The binder covers a patch of the Plasmid pRiA4b Orf3-like domain-containing protein from Bacillus that is mostly loops, with helices along one edge. Acidic side chains and exposed glycines lie beside a histidine and a stretch of hydrophobic residues.

Target sequence: MKCYQLHLELVGCPFPIWRKVILPAKLTFDDLHDVIQCLFQWEHQHLFEFTVGKYVISAPPDLSISFSTLGMTTPSPMLHANKTMLFEHIQKKDQIFQYVYDFGDHWLLQIQVENVLDQSSDEVTCIGGKNAAPLEDIGGIPGYLEFLEAIKNTSHPQHKLYSEWDLLDFDSSFFDIQEVNKGLAYCD

Starting binder, an 87-residue minibinder: SEEIMEELREAIDKIINLVKKYEKEIKKEIYDKAIKELEKVKEDPNGQAALRIAKRDLSKEAKKLGLENHFDKLMGLYTIAKSKYSQ

A model of the two together, with the target as the first chain:
């Protein structure tokens, strides 16, 4: 069956945070959202959307709720993520598209199609990654960078708060591919 | 510019108005902190560290109330306006 190898990279961080996954082309964009949530250990708490060429692909039926069209006078064509298959809009190697999760924190991923494959399995498999994903609701890239400083520096105003949240042991370099793939088995 | 500052204040006011509308349904500690931090950022947009923490608590409250999509939209408007202000 037709499969994609994707490289997913967090945009705007001063150090790399990325994942690589192999998945069936027949998945919906809503399924890809679930895969991304597993890859980055996010908790399905917020809106998301994809930008693929001229299209915005999202879950909410109310198309007035879209990050890419907030404040614009000419809306992009919009599609429902649960009714749109990846192969309908992703065609070839080196194609790049975008994903935003949490319109407040603005977790932006650049997604590149590294390869188009033919596989006998329809399993979703993480094949690589680097560094920990930012924590859910940590405040976007600026909040994450402040968090990393705060946990290292006992004089930081937020140090005590993150101690109380039991977050002082957070390791920004941690990535466990086996744990990620275990989580992906439940996204099936 | 003054236009960007007004856009930012409007975005913050929309969030304040939503939080105030649900004052009785939001846990009091979360409500009081959120209003305090939103008003503070309205006065000084660069002092937003505590607002990030209030946003975390407000997101959880919004989900309990079925308002998560509306809250995300308003936070998105704030994020867009703040990005323009910082340029």

Every structure and binding outcome here is a computer prediction, not a measurement. Helices 3 and 4 of the binder form the interface. Each round is compared with the parent, the best design so far. Residues belong to the binder unless I assign them to the target.

## Round 1

p.Arg52Glu/p.Gly76Ala/p.Leu77Lys sharply weakens predicted affinity. No reliable pose emerges, so explanations are guesses. Arg52 forms a salt bridge with target Glu146 in the parent, and glutamate would probably repel it. Lys77 puts charge where leucine meets target Leu70, while Ala76 adds bulk near the target.

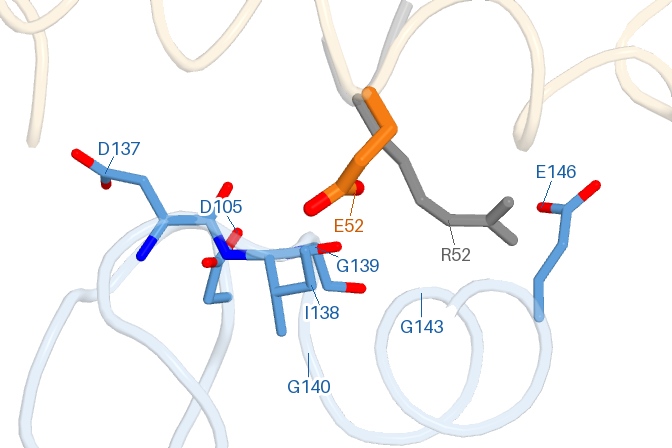
p.Arg52Glu overlaid on the parent's pose near target Asp137 and Glu146, with the old side chain gray, the new orange and target residues blue. Here and below, any dashes link polar atoms that lie close in one sampled model; the description keeps to bonds found in a majority of the models.

## Round 2

Under p.Ile53Leu/p.Arg56Lys/p.Asp72Glu, predicted affinity goes down. Position 53 moves from target Gln158 to Leu161. Lys56 keeps target Asp137 but loses Trp165, perhaps missing arginine's flat guanidinium group. Glu72 adds contact with target Phe103 yet stays near the like-charged Asp102.

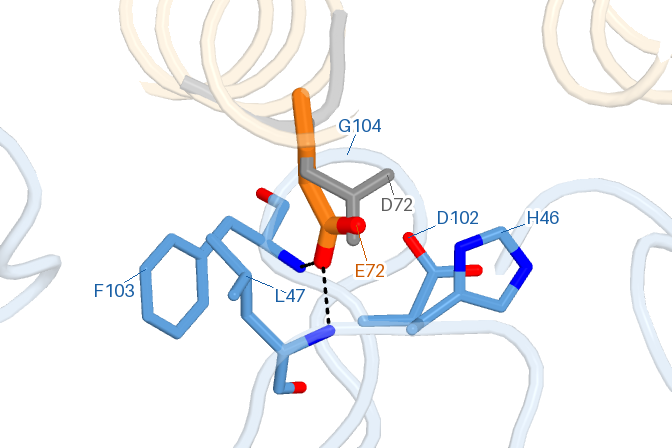
p.Asp72Glu beside target His46, Leu47, Asp102 and Phe103.

## Round 3

For p.Glu68Thr/p.Lys82Leu, the computed verdict is a gain, and both carry forward. Neither original residue has a steady target contact. Thr68 now grazes target Gln45 and His46, while Leu82 stays clear. Shedding a negative charge near an acidic surface may help, though the contacts explain little.

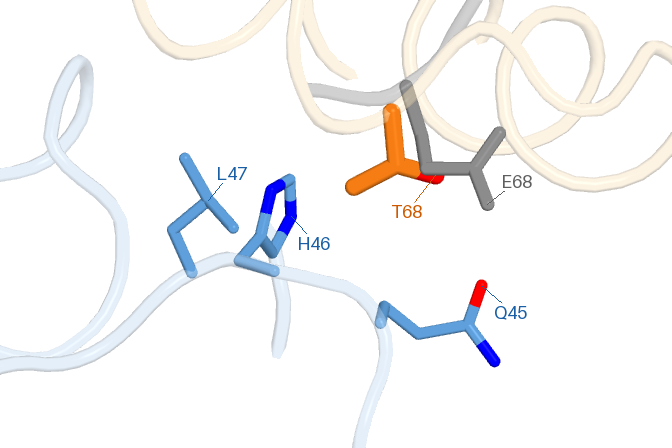
p.Glu68Thr beside target Gln45, His46 and Leu47.

## Round 4

With p.Lys27Pro/p.His70Glu, modelled binding improves, giving a new parent. Neither position touches the target, so the effect is presumably indirect; proline may stiffen its loop. Arg52 trades target Pro142 for Ile138 and gains a hydrogen bond to target Tyr162, while Ala49 settles against target Gln158.

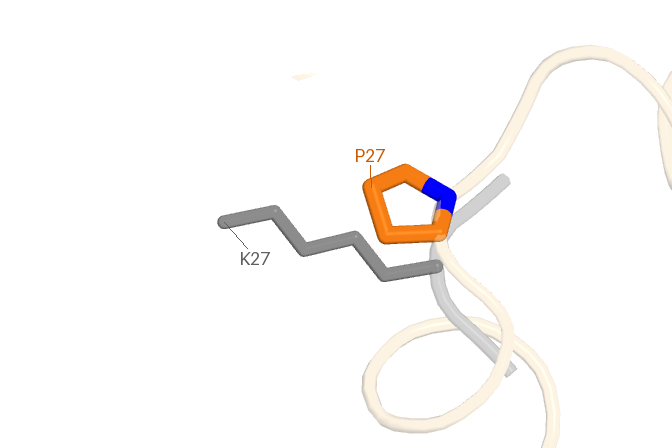
p.Lys27Pro, with no target residue close enough to draw.

## Round 5

p.Lys55Leu/p.Lys63Leu/p.Thr68Ile greatly weakens predicted affinity. The pose shifts. Leucine cannot replace Lys55's salt bridges to target Asp102, Asp105 and Asp137, or its hydrogen bond to His46, which is probably the main cost. Leu63 also drops a hydrogen bond to the backbone of target His44, and Ile68 only brushes target His46, where threonine sits snugly in the parent.

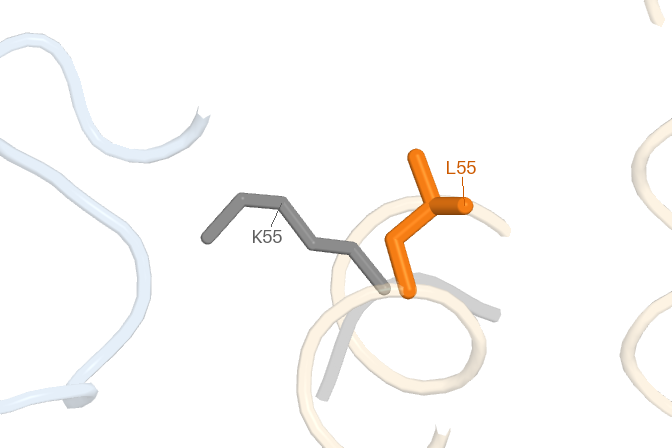
p.Lys55Leu, with the parent laid onto the new pose and no target residue close enough to draw.

## Round 6

Under p.Thr68Ser/p.Asp72Glu, expected affinity goes down steeply. The model finds no dependable pose. In the parent, both positions rest on target His46, and Asp72 hydrogen bonds to it. Removing a methyl group and lengthening the acid may spoil that fit.

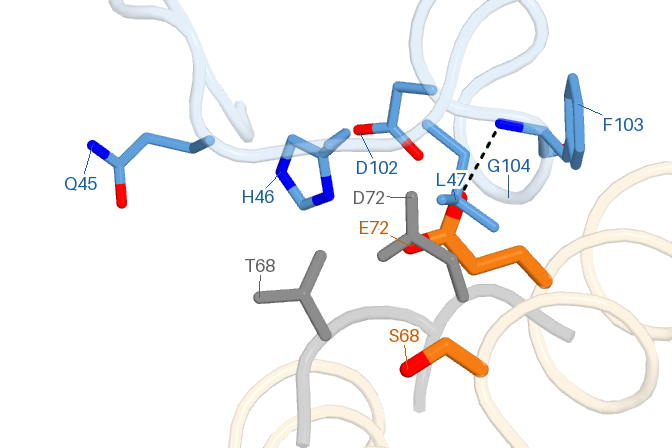
p.Thr68Ser/p.Asp72Glu around target His46, Leu47 and Asp102.

## Round 7

p.Ala49Pro/p.Thr79Ser comes out as a predicted loss. Pro49 barely reaches target Gln158, and Ser79 loses threonine's hydrogen bond to the backbone of target Gly104. Serine still has a hydroxyl, so threonine's methyl may help aim it. Arg52 also leaves target Ile138 and Tyr162.

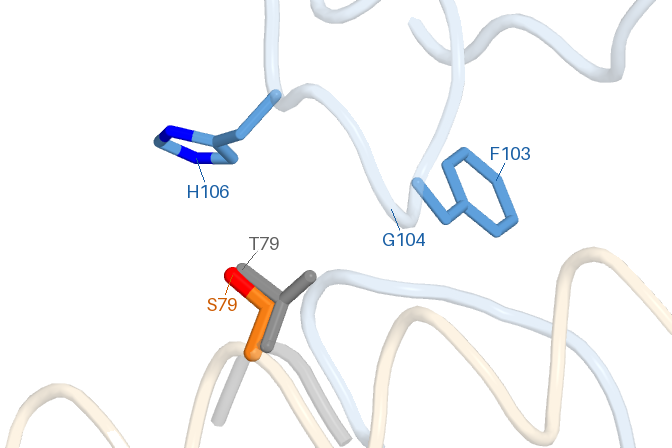
p.Thr79Ser beside target Phe103, Gly104 and His106.

## Round 8

With p.Arg52Ile/p.Lys63Glu/p.Lys73Pro, modelled binding is far worse. Ile52 retains only target Gly139, lacking the reach and polarity for Glu146 and Tyr162. Glu63 cannot donate lysine's hydrogen bond to the backbone of target His44. Pro73 swaps target Ile65 for Leu47 and may distort helix 4.

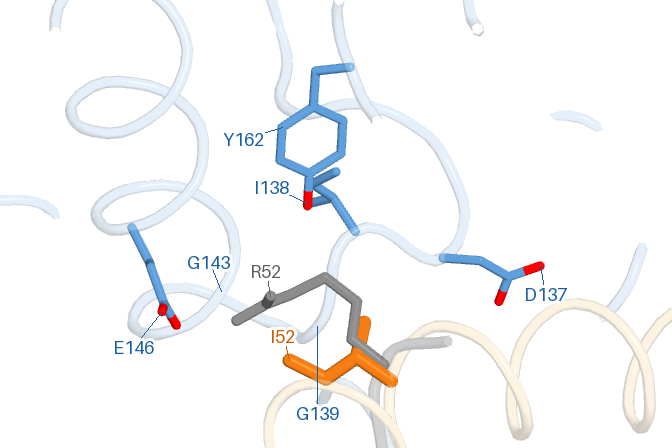
p.Arg52Ile near target Gly139, Glu146 and Tyr162.

## Round 9

p.Arg56Leu/p.Lys73Met weakens predicted affinity. Met73 keeps target Ile65 and adds Leu47, Leu70 and Phe103, an apparently natural hydrophobic match. However, Leu56 loses target Trp165 and offers Asp137 no countercharge, and Arg52 slips off target Tyr162. Those losses may outweigh the extra packing.

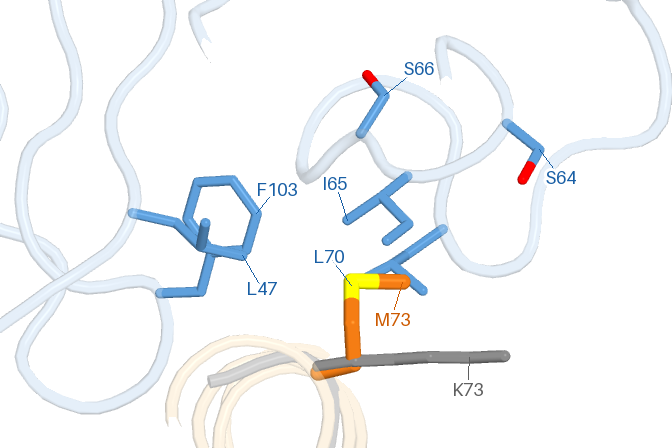
p.Lys73Met among target Leu47, Ile65, Leu70 and Phe103.

## Round 10

Under p.Arg56Asn/p.Asn69Gly/p.Leu77His, computed affinity drops sharply. Asn56 misses target Trp165, as lysine and leucine do. Gly69 largely gives up asparagine's contact with target Ile65 and may loosen the helix. His77 still meets target Leu70, but with a more polar side chain.

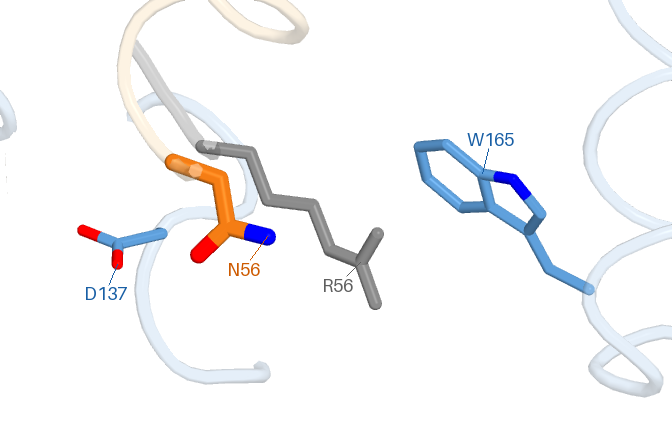
p.Arg56Asn near target Asp137 and Trp165.

## Round 11

For p.Ile53Val/p.Lys60Glu, the predicted verdict is a large loss. Position 53 moves from target Leu161 to Trp165, and position 60 loses its faint touch on target Gln45. Hydrogen bonds from Arg52 to target Tyr162 and Lys63 to target His44 disappear. Charge reversal near this acidic surface may contribute.

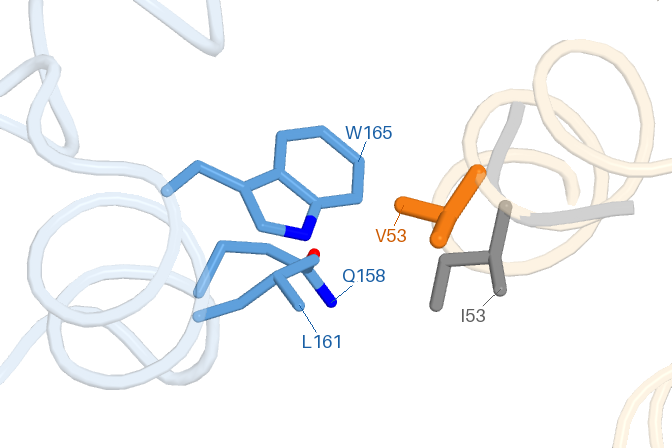
p.Ile53Val near target Gln158, Leu161 and Trp165.

## Round 12

With p.Met75Arg/p.Leu77Phe, expected binding worsens greatly. Methionine only skims the target, whereas Arg75 forms salt bridges with target Asp102 and Asp105. Phe77 keeps target Leu70. These contacts do not explain the drop, but Arg75 might compete with Lys55 for those acids, and Arg52 loses target Tyr162.

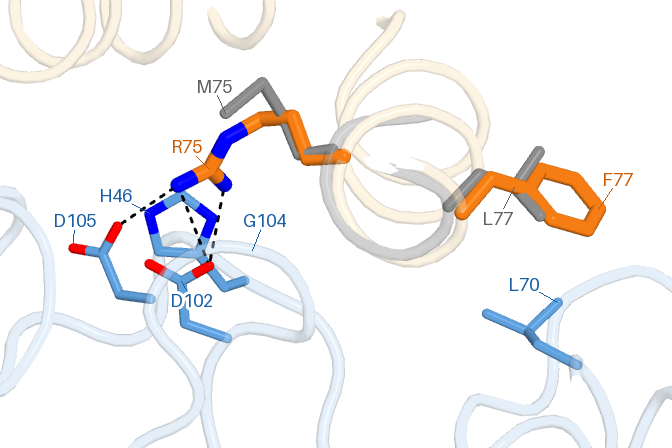
p.Met75Arg/p.Leu77Phe near target Leu70, Asp102 and Asp105.

## Round 13

p.Ile53Lys/p.Leu77Val severely weakens predicted affinity. There is no trustworthy pose to inspect. The parent's Ile53 and Leu77 lie against target Leu161 and Leu70, respectively, so adding charge at one and shortening the other plausibly undermines both hydrophobic contacts.

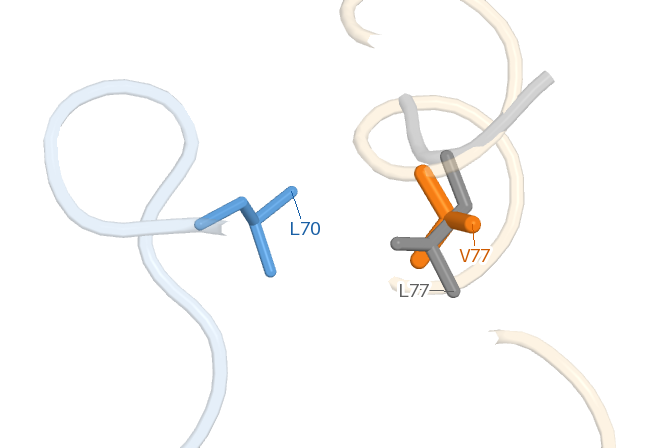
p.Leu77Val beside target Leu70.

## Round 14

Under p.Lys28Pro/p.Leu67Ile/p.Ser86Asn, predicted affinity goes up, and all three join the parent. None makes a steady target contact before or after. A subtle change in the binder's own shape is possible, but the contacts supply no explanation.

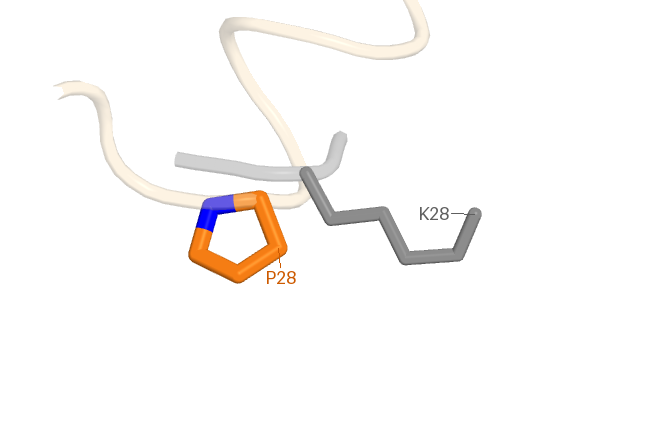
p.Lys28Pro, with no target residue close enough to draw.

## Round 15

p.Lys55Phe/p.Arg56Lys/p.Lys73Glu comes out as a heavy predicted loss. Its pose is too uncertain to read. Phenylalanine cannot make Lys55's salt bridges with the target's aspartates, a likely cause. The parent's contacts from Arg56 to target Trp165 and Lys73 to target Ile65 may suffer too.

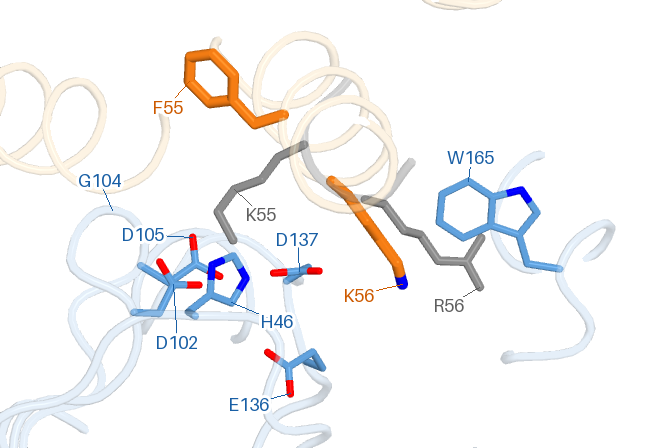
p.Lys55Phe/p.Arg56Lys near target Asp102, Asp105, Asp137 and Trp165.

## Round 16

With p.Arg52Ala/p.Met75Arg, modelled binding is much worse. Ala52 keeps only target Ile138, giving up Glu146 and Tyr162. Arg75 again pairs with target Asp102 and Asp105, while Lys55 loses its hydrogen bond to target His46. The new salt bridges apparently cannot make up for what is lost.

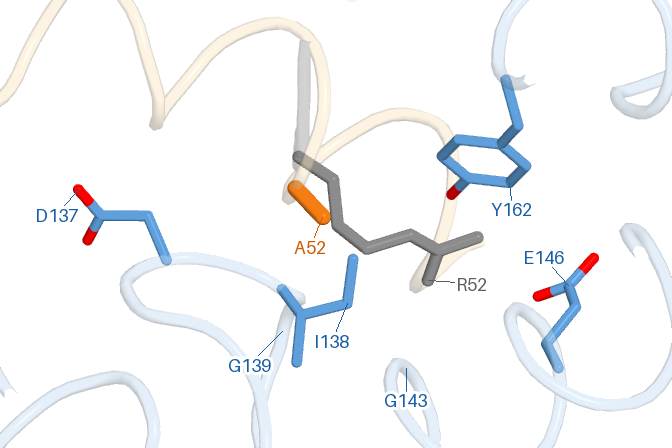
p.Arg52Ala near target Ile138, Glu146 and Tyr162.

## Round 17

p.Asp72Ser/p.Lys73Arg strongly weakens predicted affinity. Ser72 removes the like-charge pairing with target Asp102, but forfeits hydrogen bonds to target His46 and the Leu47 backbone. Arg73 keeps target Ile65 and adds Ser64. Ser59 loses its hydrogen bonds to target His46 and Asp137, and Thr68 leaves that histidine too, suggesting that Asp72 helps organize this network.

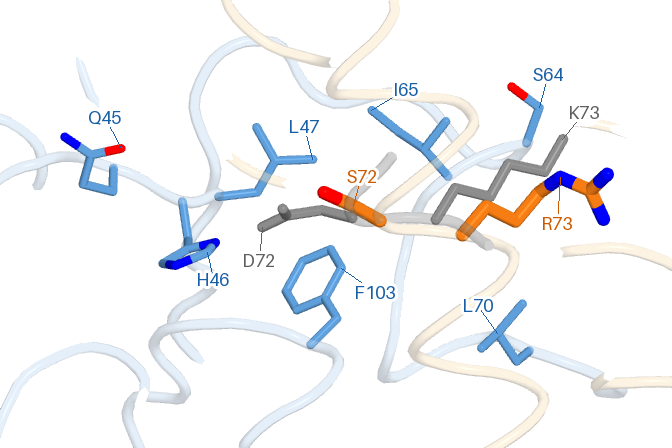
p.Asp72Ser/p.Lys73Arg near target His46, Leu47, Ser64 and Ile65.

## What this target wants

The best design comes from round 14 and carries p.Lys27Pro/p.Lys28Pro/p.Leu67Ile/p.Glu68Thr/p.His70Glu/p.Lys82Leu/p.Ser86Asn. It is predicted to bind far better than the start, with a confidently modelled interface.

Final binder: SEEIMEELREAIDKIINLVKKYEKEIPPEIYDKAIKELEKVKEDPNGQAALRIAKRDLSKEAKKLGITNEFDKLMGLYTIALSKYNQ

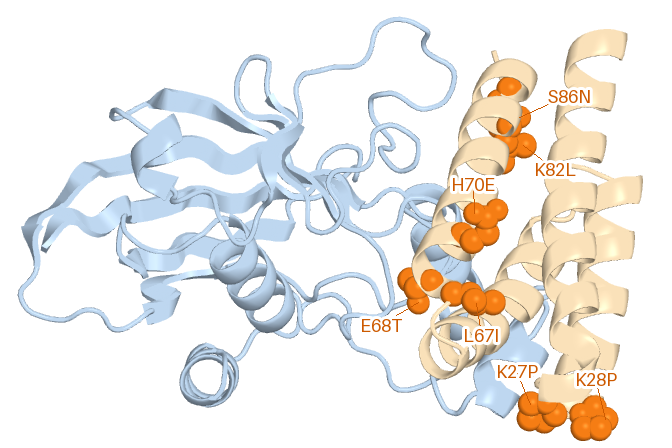
The final complex, with the target pale blue, the binder pale orange and side chains that differ from the start as orange spheres.

Replacements always come in groups here, so individual preferences are inferences. On helix 3, the predictions favor long, positive side chains: Arg52 for target Glu146 and Tyr162, Lys55 for target Asp102, Asp105 and Asp137, and Arg56 for target Asp137 and Trp165. Lys63 supplies a donor to the backbone of target His44.

Around target His46, they favor compact polar residues, namely Ser59, Thr68 and Asp72, with Thr79 bonding to the backbone of target Gly104. Aliphatic side chains suit the flanks: Ile53 on target Leu161, and Leu77 and Ile80 on target Leu70.

The predictions argue against removing helix 3's positive charges, resizing Asp72 or adding arginine at position 75. They favor keeping the established contacts and varying positions at the rim or away from the interface, where all the retained replacements lie.